# Editing a nanobody against toxin HigB-2

The target was toxin HigB-2 from Endozoicomonadaceae.

Target sequence: MEFVEASIFTKIITQLMSDDDYRAMQEAMIAQPDIGSVIKATGGLRKFRWKLGDSGKRGGVRTIYYWQVSEETFYMLYAYTKNRQKDLTSAEKKVLSELAREFCNE

Starting nanobody sequence: EVQLVESGGGLVQPGGSLRLSCAASGFLVVLLYMSWVRQAPGKGLEWVATIDQSGSDKDYVDSVKGRFTISRDNAKKSLYLQMNSLRAEDTAVYYCAAGVSRDSLKTFGFDYRGQGTLVTVSS

All structures and binding effects described here were predicted by computation, and none was measured.

## Val30Ile

For predicted binding to the target, Val30Ile was very harmful, and the starting design remained the current lead. Val30, in the nanobody's CDR1 loop (numbered sequentially along the chain), had rested against Val95 on a target helix. Isoleucine added just one carbon and kept the branched, hydrophobic character, yet the variant could not be placed reliably on the target. The original contact did not explain so large a loss.

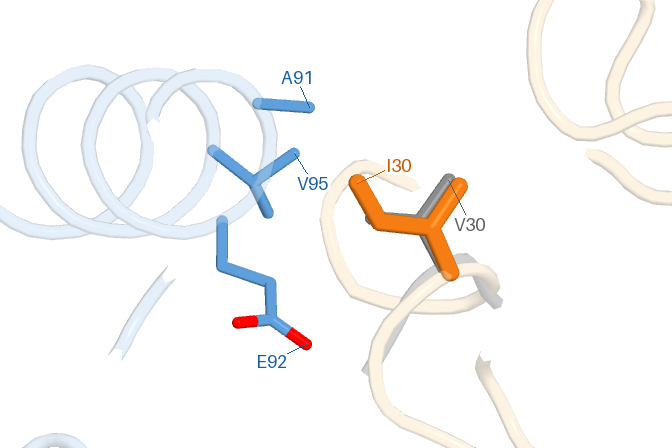
Val30Ile beside target Ala91, Glu92 and Val95, with the old side chain in gray, the new one in orange and target residues in blue. Here and below, any dashes link polar atoms that lie close in one sampled model; the text follows the consensus of the predictions, so the two can differ.

## Leu32Met

With Leu32Met, computed affinity diminished sharply versus the current lead, so the edit was dropped. Leu32 in CDR1 had packed against the target's helical Ile8, whereas the methionine variant had no dependable binding position. Both side chains are hydrophobic, which suggested that shape mattered: compact, branched leucine may have fitted Ile8 better than a longer, more flexible chain.

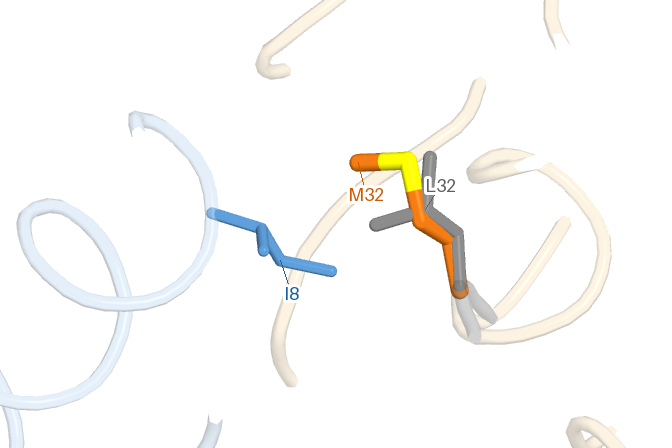
Leu32Met near target Ile8, with the variant overlaid on the earlier design's pose.

## Ser101Arg

Set against the current lead, the Ser101Arg variant was far inferior in modelled binding and was discarded. Ser101 in CDR3 had formed a hydrogen bond with target Gln15, and after the edit no convincing complex emerged. Arginine can also donate hydrogen bonds, but its charged tip lies much farther from the backbone, so it probably could not stand in for a small hydroxyl at close range.

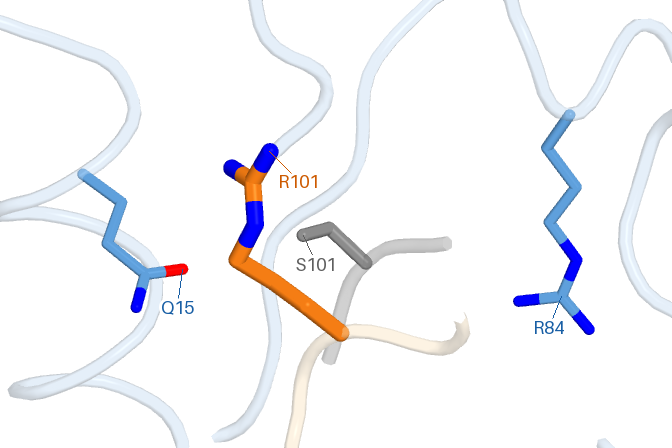
Ser101Arg with target Gln15 and Arg84.

## Asp111Phe

The likely effect of Asp111Phe, as predicted, was weaker binding, and aspartate stayed. Asp111 in CDR3 had lain against target Lys11 and formed a salt bridge with it. The phenylalanine variant's placement was uncertain. An aromatic ring can pack along a lysine's carbon chain but offers no negative charge, making loss of the ion pair a plausible cause.

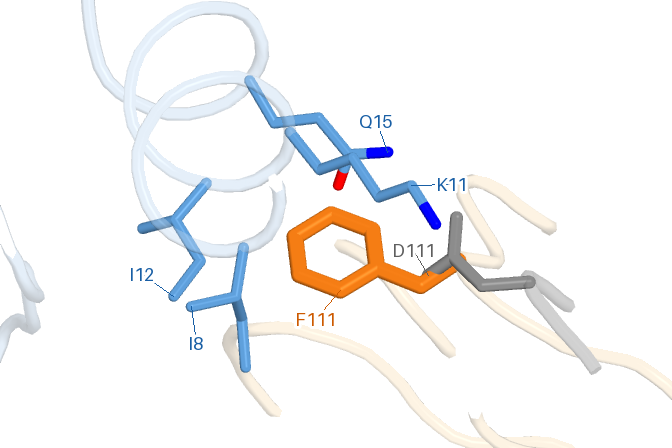
Asp111Phe among target Ile8, Lys11, Ile12 and Gln15.

## Tyr33Asp

In predicted binding, the Tyr33Asp variant outperformed the current lead and replaced it. Tyr33 in CDR1 had only grazed Arg84, in a target loop, whereas Asp33 formed a salt bridge with that residue. Gln53 in the nanobody's CDR2 also gained a hydrogen bond to the neighboring target Gln85. The benefit probably came from giving the positive arginine a complementary charge, perhaps helped by this additional link to the loop.

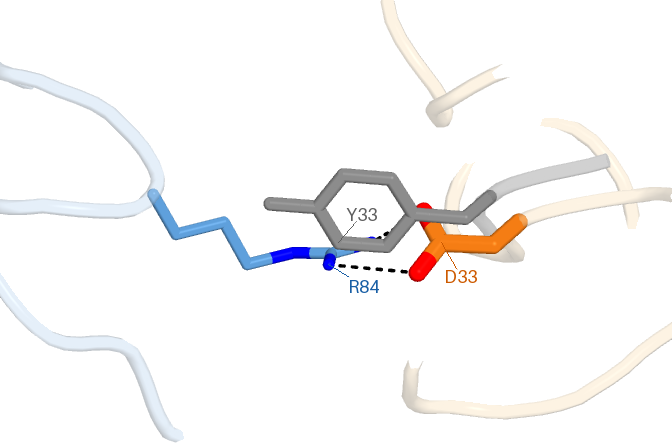
Tyr33Asp next to target Arg84.

## Leu31Tyr

For Leu31Tyr, binding was expected to fall steeply, and the current lead kept its leucine. Leu31 in CDR1 had nestled among target Ile8, Tyr78, Glu92 and Val95, while making a backbone hydrogen bond to target Arg84. With tyrosine there, no trustworthy arrangement of the two proteins was found. This largely hydrophobic pocket may have had too little room for a rigid ring ending in a polar hydroxyl.

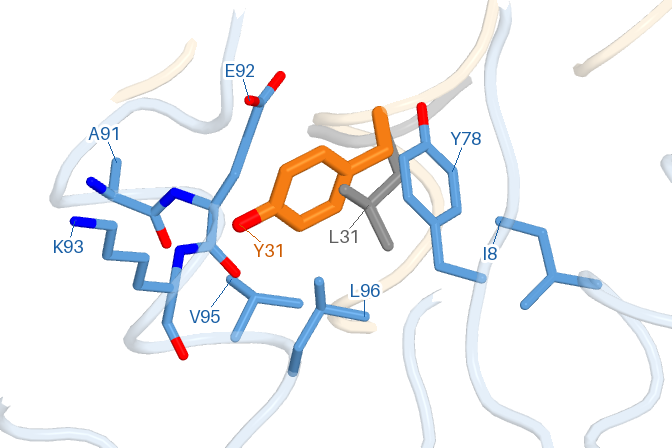
Leu31Tyr superimposed on the earlier design's pose, amid target residues including Ile8, Tyr78, Glu92, Val95 and Leu96.

## Val30Trp

For modelled binding, Val30Trp was severely detrimental, and it was not carried forward. The nanobody's Val30 had still been touching target Val95, but the tryptophan variant lacked a well-defined docking position. Although tryptophan offers plenty of nonpolar surface, its double ring was possibly too bulky to lie between CDR1 and the target helix.

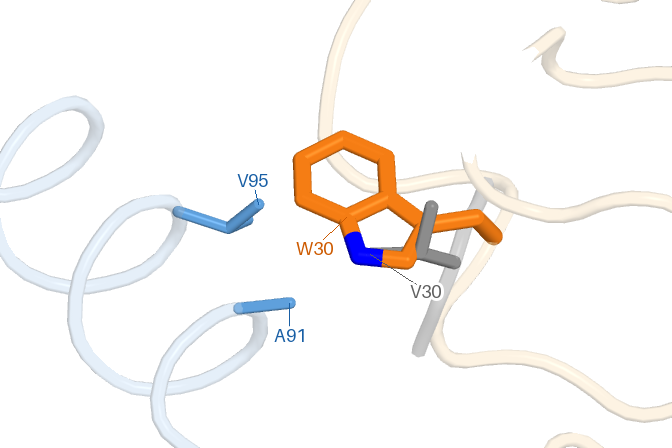
Val30Trp near target Ala91 and Val95, with the variant placed on the earlier design's pose.

## Phe27Ser

With Phe27Ser, predicted affinity improved over the current lead, and the edit was carried forward alongside Tyr33Asp. Phe27 in CDR1 had packed against target Val95, Glu98, Leu99 and Glu102, while Ser27 merely brushed Val95 and Glu98.

The reduced contact did not itself explain the gain. A small polar residue may have suited the acidic surroundings better than a phenyl ring, or left CDR1 more room to settle. A side chain can touch a broad patch of the target without being the most favorable choice.

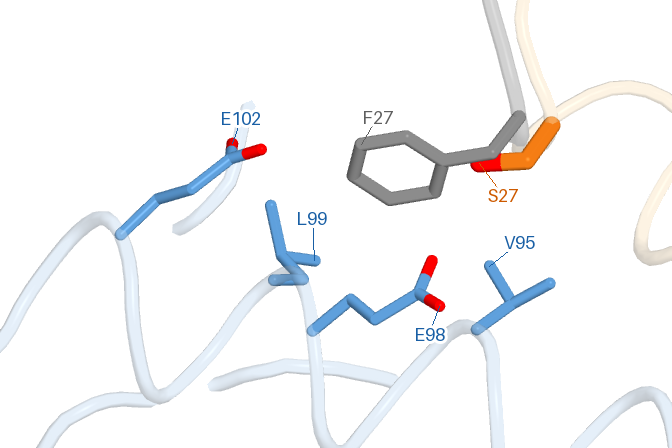
Phe27Ser alongside target Val95, Glu98, Leu99 and Glu102.

## Ser104Asn

Compared with the current lead, the Ser104Asn variant was practically indistinguishable in computed binding, so serine was retained. At this CDR3 position, both residues made only slight contact with target Gln15. Exchanging one small, neutral, polar side chain for another apparently changed little at the edge of the interface.

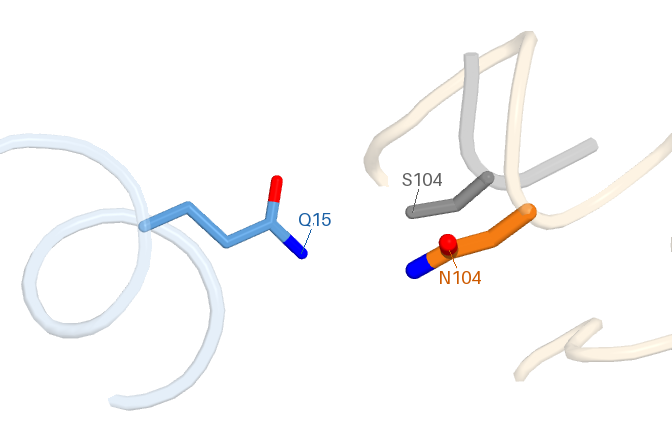
Ser104Asn near target Gln15.

## Tyr112Asn

The predicted effect of Tyr112Asn was much weaker binding, and the edit was rejected. Tyr112 in CDR3 had scarcely reached target Lys11, yet the asparagine variant could not be docked with confidence. So faint a contact did not account for the loss. Tyrosine may instead have supported the shape of CDR3, including the adjacent Asp111.

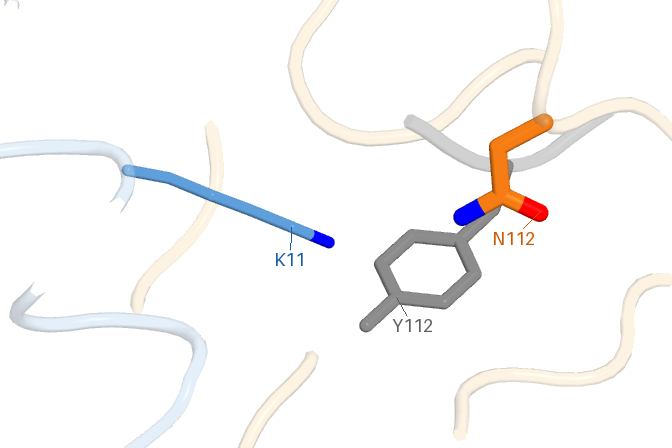
Tyr112Asn and target Lys11, with the variant overlaid on the earlier design's pose.

## Tyr112Trp

The Tyr112Trp variant underperformed the current lead by a wide margin in modelled binding and was set aside. Where the nanobody's tyrosine had lightly touched target Lys11, tryptophan left the whole binding position in doubt. Keeping an aromatic ring was therefore not enough. Together with the asparagine result, this suggested a need for something close to tyrosine's particular size and shape.

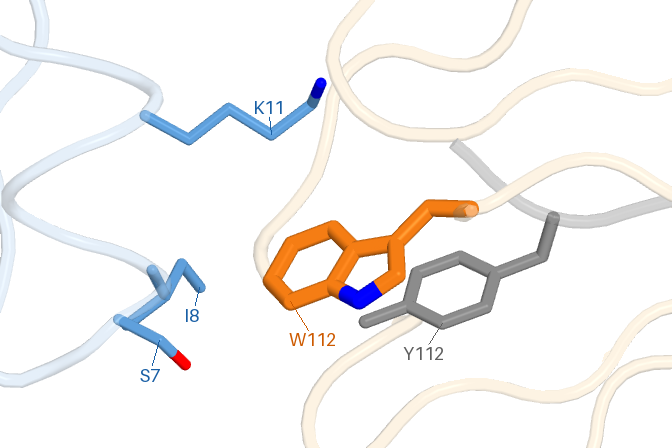
Tyr112Trp with target Ser7, Ile8 and Lys11.

## Val30Ile with Ser27 and Asp33 in place

For Val30Ile on this background, binding was expected to rise, and the variant became the current lead. Val30 had contacted only target Val95, whereas Ile30 extended along the helix to Ala91 and Glu92 as well. The added packing seemingly outweighed the loss of a backbone hydrogen bond between the nanobody's Val100 and target Arg84.

The same edit had been strongly unfavorable in the starting design. Tyr33Asp, Phe27Ser or both may have seated CDR1 so that the extra carbon became useful, although no variant separated their roles. An edit's value can depend on the sequence around it.

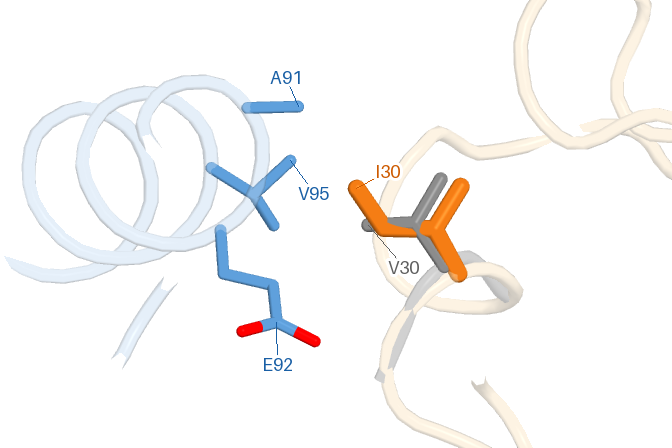
Val30Ile alongside target Ala91, Glu92 and Val95.

## Tyr112Gln

For computed binding, Tyr112Gln was highly damaging, and the current lead stood. Glutamine, like tyrosine, only skimmed target Lys11, but contacts shifted elsewhere. The nanobody's Leu31 switched its backbone hydrogen bond from target Arg84 to Tyr78 and gained packing against Val95, while its Gly99 gained a backbone hydrogen bond to target Gln15. Meanwhile, nanobody residues Gln53 and Val100 lost their packing against target Arg84 and Lys11, respectively.

These scattered changes fitted the idea that Tyr112 helped position the binding loops, a job that asparagine, tryptophan and glutamine all seemed unable to do.

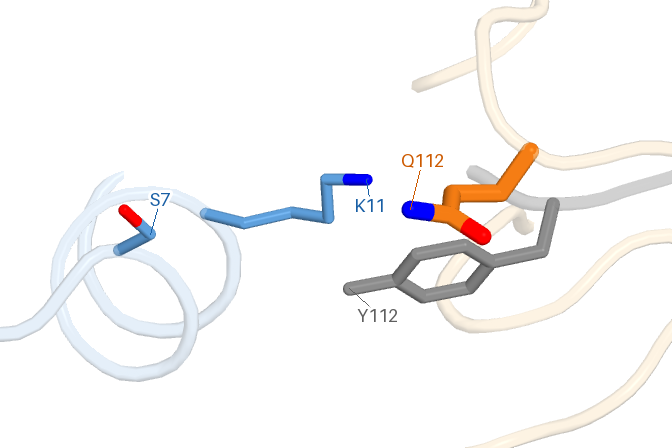
Tyr112Gln near target Ser7 and Lys11.

## Ile30Ser

With Ile30Ser, expected affinity dropped far below that of the current lead, so isoleucine stayed. The nanobody's Ile30 had covered target Ala91, Glu92 and Val95, and the serine variant yielded no reliable complex. Serine was probably too small and polar to replace that packing. With tryptophan also disfavored earlier, the position appeared to suit a medium-sized, branched hydrophobic residue.

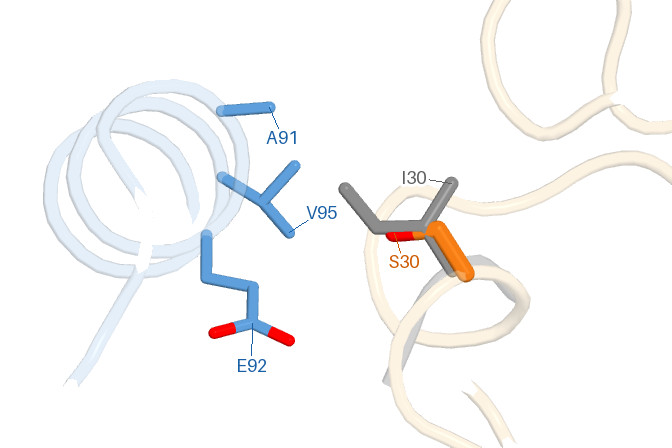
Ile30Ser superimposed on the earlier design's pose, beside target Ala91, Glu92 and Val95.

## Leu28Val

When the Leu28Val variant was set against the current lead, its predicted binding was about equal, and the edit was not adopted. Leu28 in CDR1 had made glancing contact with target Val95 and Leu99, while Val28 leaned on target Ile8 instead. One modest hydrophobic interaction may simply have compensated for another.

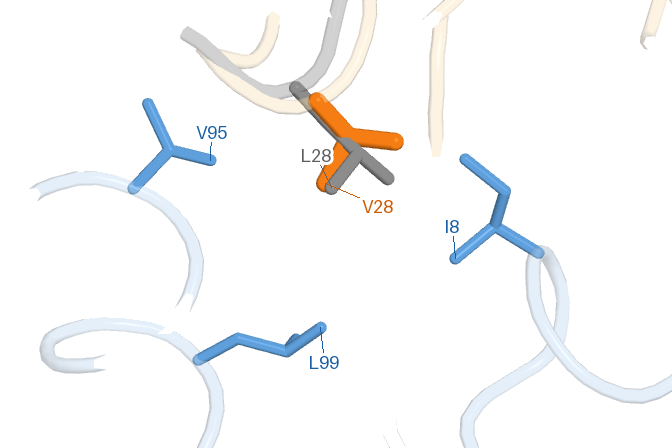
Leu28Val among target Ile8, Val95 and Leu99.

## Leu32Trp

The expected effect of Leu32Trp was weaker binding, leaving the current lead unchanged. Trp32 kept leucine's contact with target Ile8 and also reached Lys11. The nanobody's Leu28 and Leu31 gained packing against target Leu99 and Val95, respectively. These added contacts did not explain the decline. As with methionine, a departure from leucine's shape may have carried a cost that hydrophobicity alone could not repay.

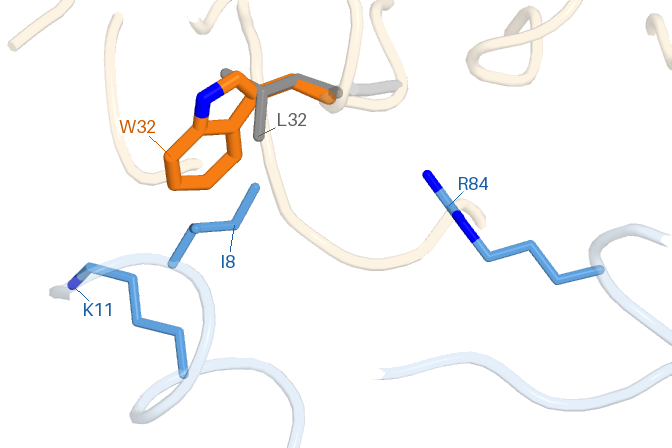
Leu32Trp with target Ile8, Lys11 and Arg84.

## Phe27Ser, Val30Ile and Tyr33Asp together

The best design overall carried Phe27Ser, Val30Ile and Tyr33Asp, all in CDR1. Its predicted binding was far better than that of the starting nanobody, although confidence in the modelled interface was moderate.

Final nanobody sequence: EVQLVESGGGLVQPGGSLRLSCAASGSLVILLDMSWVRQAPGKGLEWVATIDQSGSDKDYVDSVKGRFTISRDNAKKSLYLQMNSLRAEDTAVYYCAAGVSRDSLKTFGFDYRGQGTLVTVSS

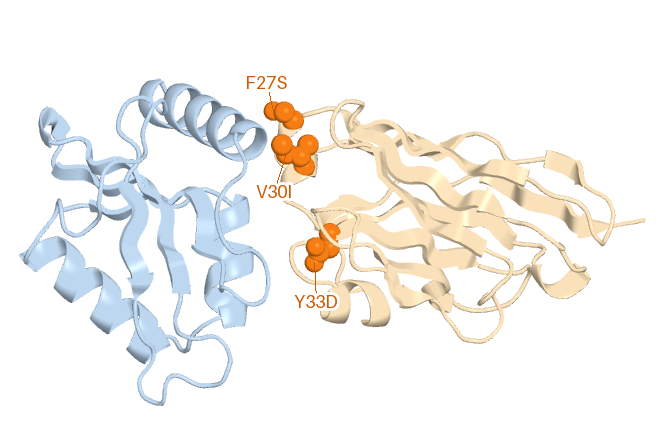
The whole final complex, with the target in pale blue, the nanobody in pale orange and side chains that differ from the start as orange spheres.

## What the predictions favored against HigB-2

The predictions favored branched hydrophobic side chains in CDR1 against the target's helices. Leu31 sat among target Ile8, Tyr78, Glu92 and Leu96, and Leu32 met target Ile8. Ile30 lay along target Ala91, Glu92 and Val95, but was preferred to valine only in the background containing Ser27 and Asp33. Position 27 did better with small, polar serine than with phenylalanine, while position 28 accepted leucine or valine.

Around this core, acidic nanobody residues matched the target's positive charges, Asp33 pairing with Arg84 and Asp111 with Lys11. Neutral polar residues supplied hydrogen bonds, from Gln53 to target Gln85 and from Ser101 to target Gln15. Ser104 also bonded to Gln15 in the final model, though asparagine had been tolerated there. Val100 added packing against target Lys11 and Ile12.

The models argued against large aromatic rings at nanobody positions 30 to 32, serine at 30, methionine at 32, arginine at 101 and phenylalanine in place of the charge at 111. They also favored keeping Tyr112, for which every tested replacement greatly weakened predicted binding despite its slight contact with the target.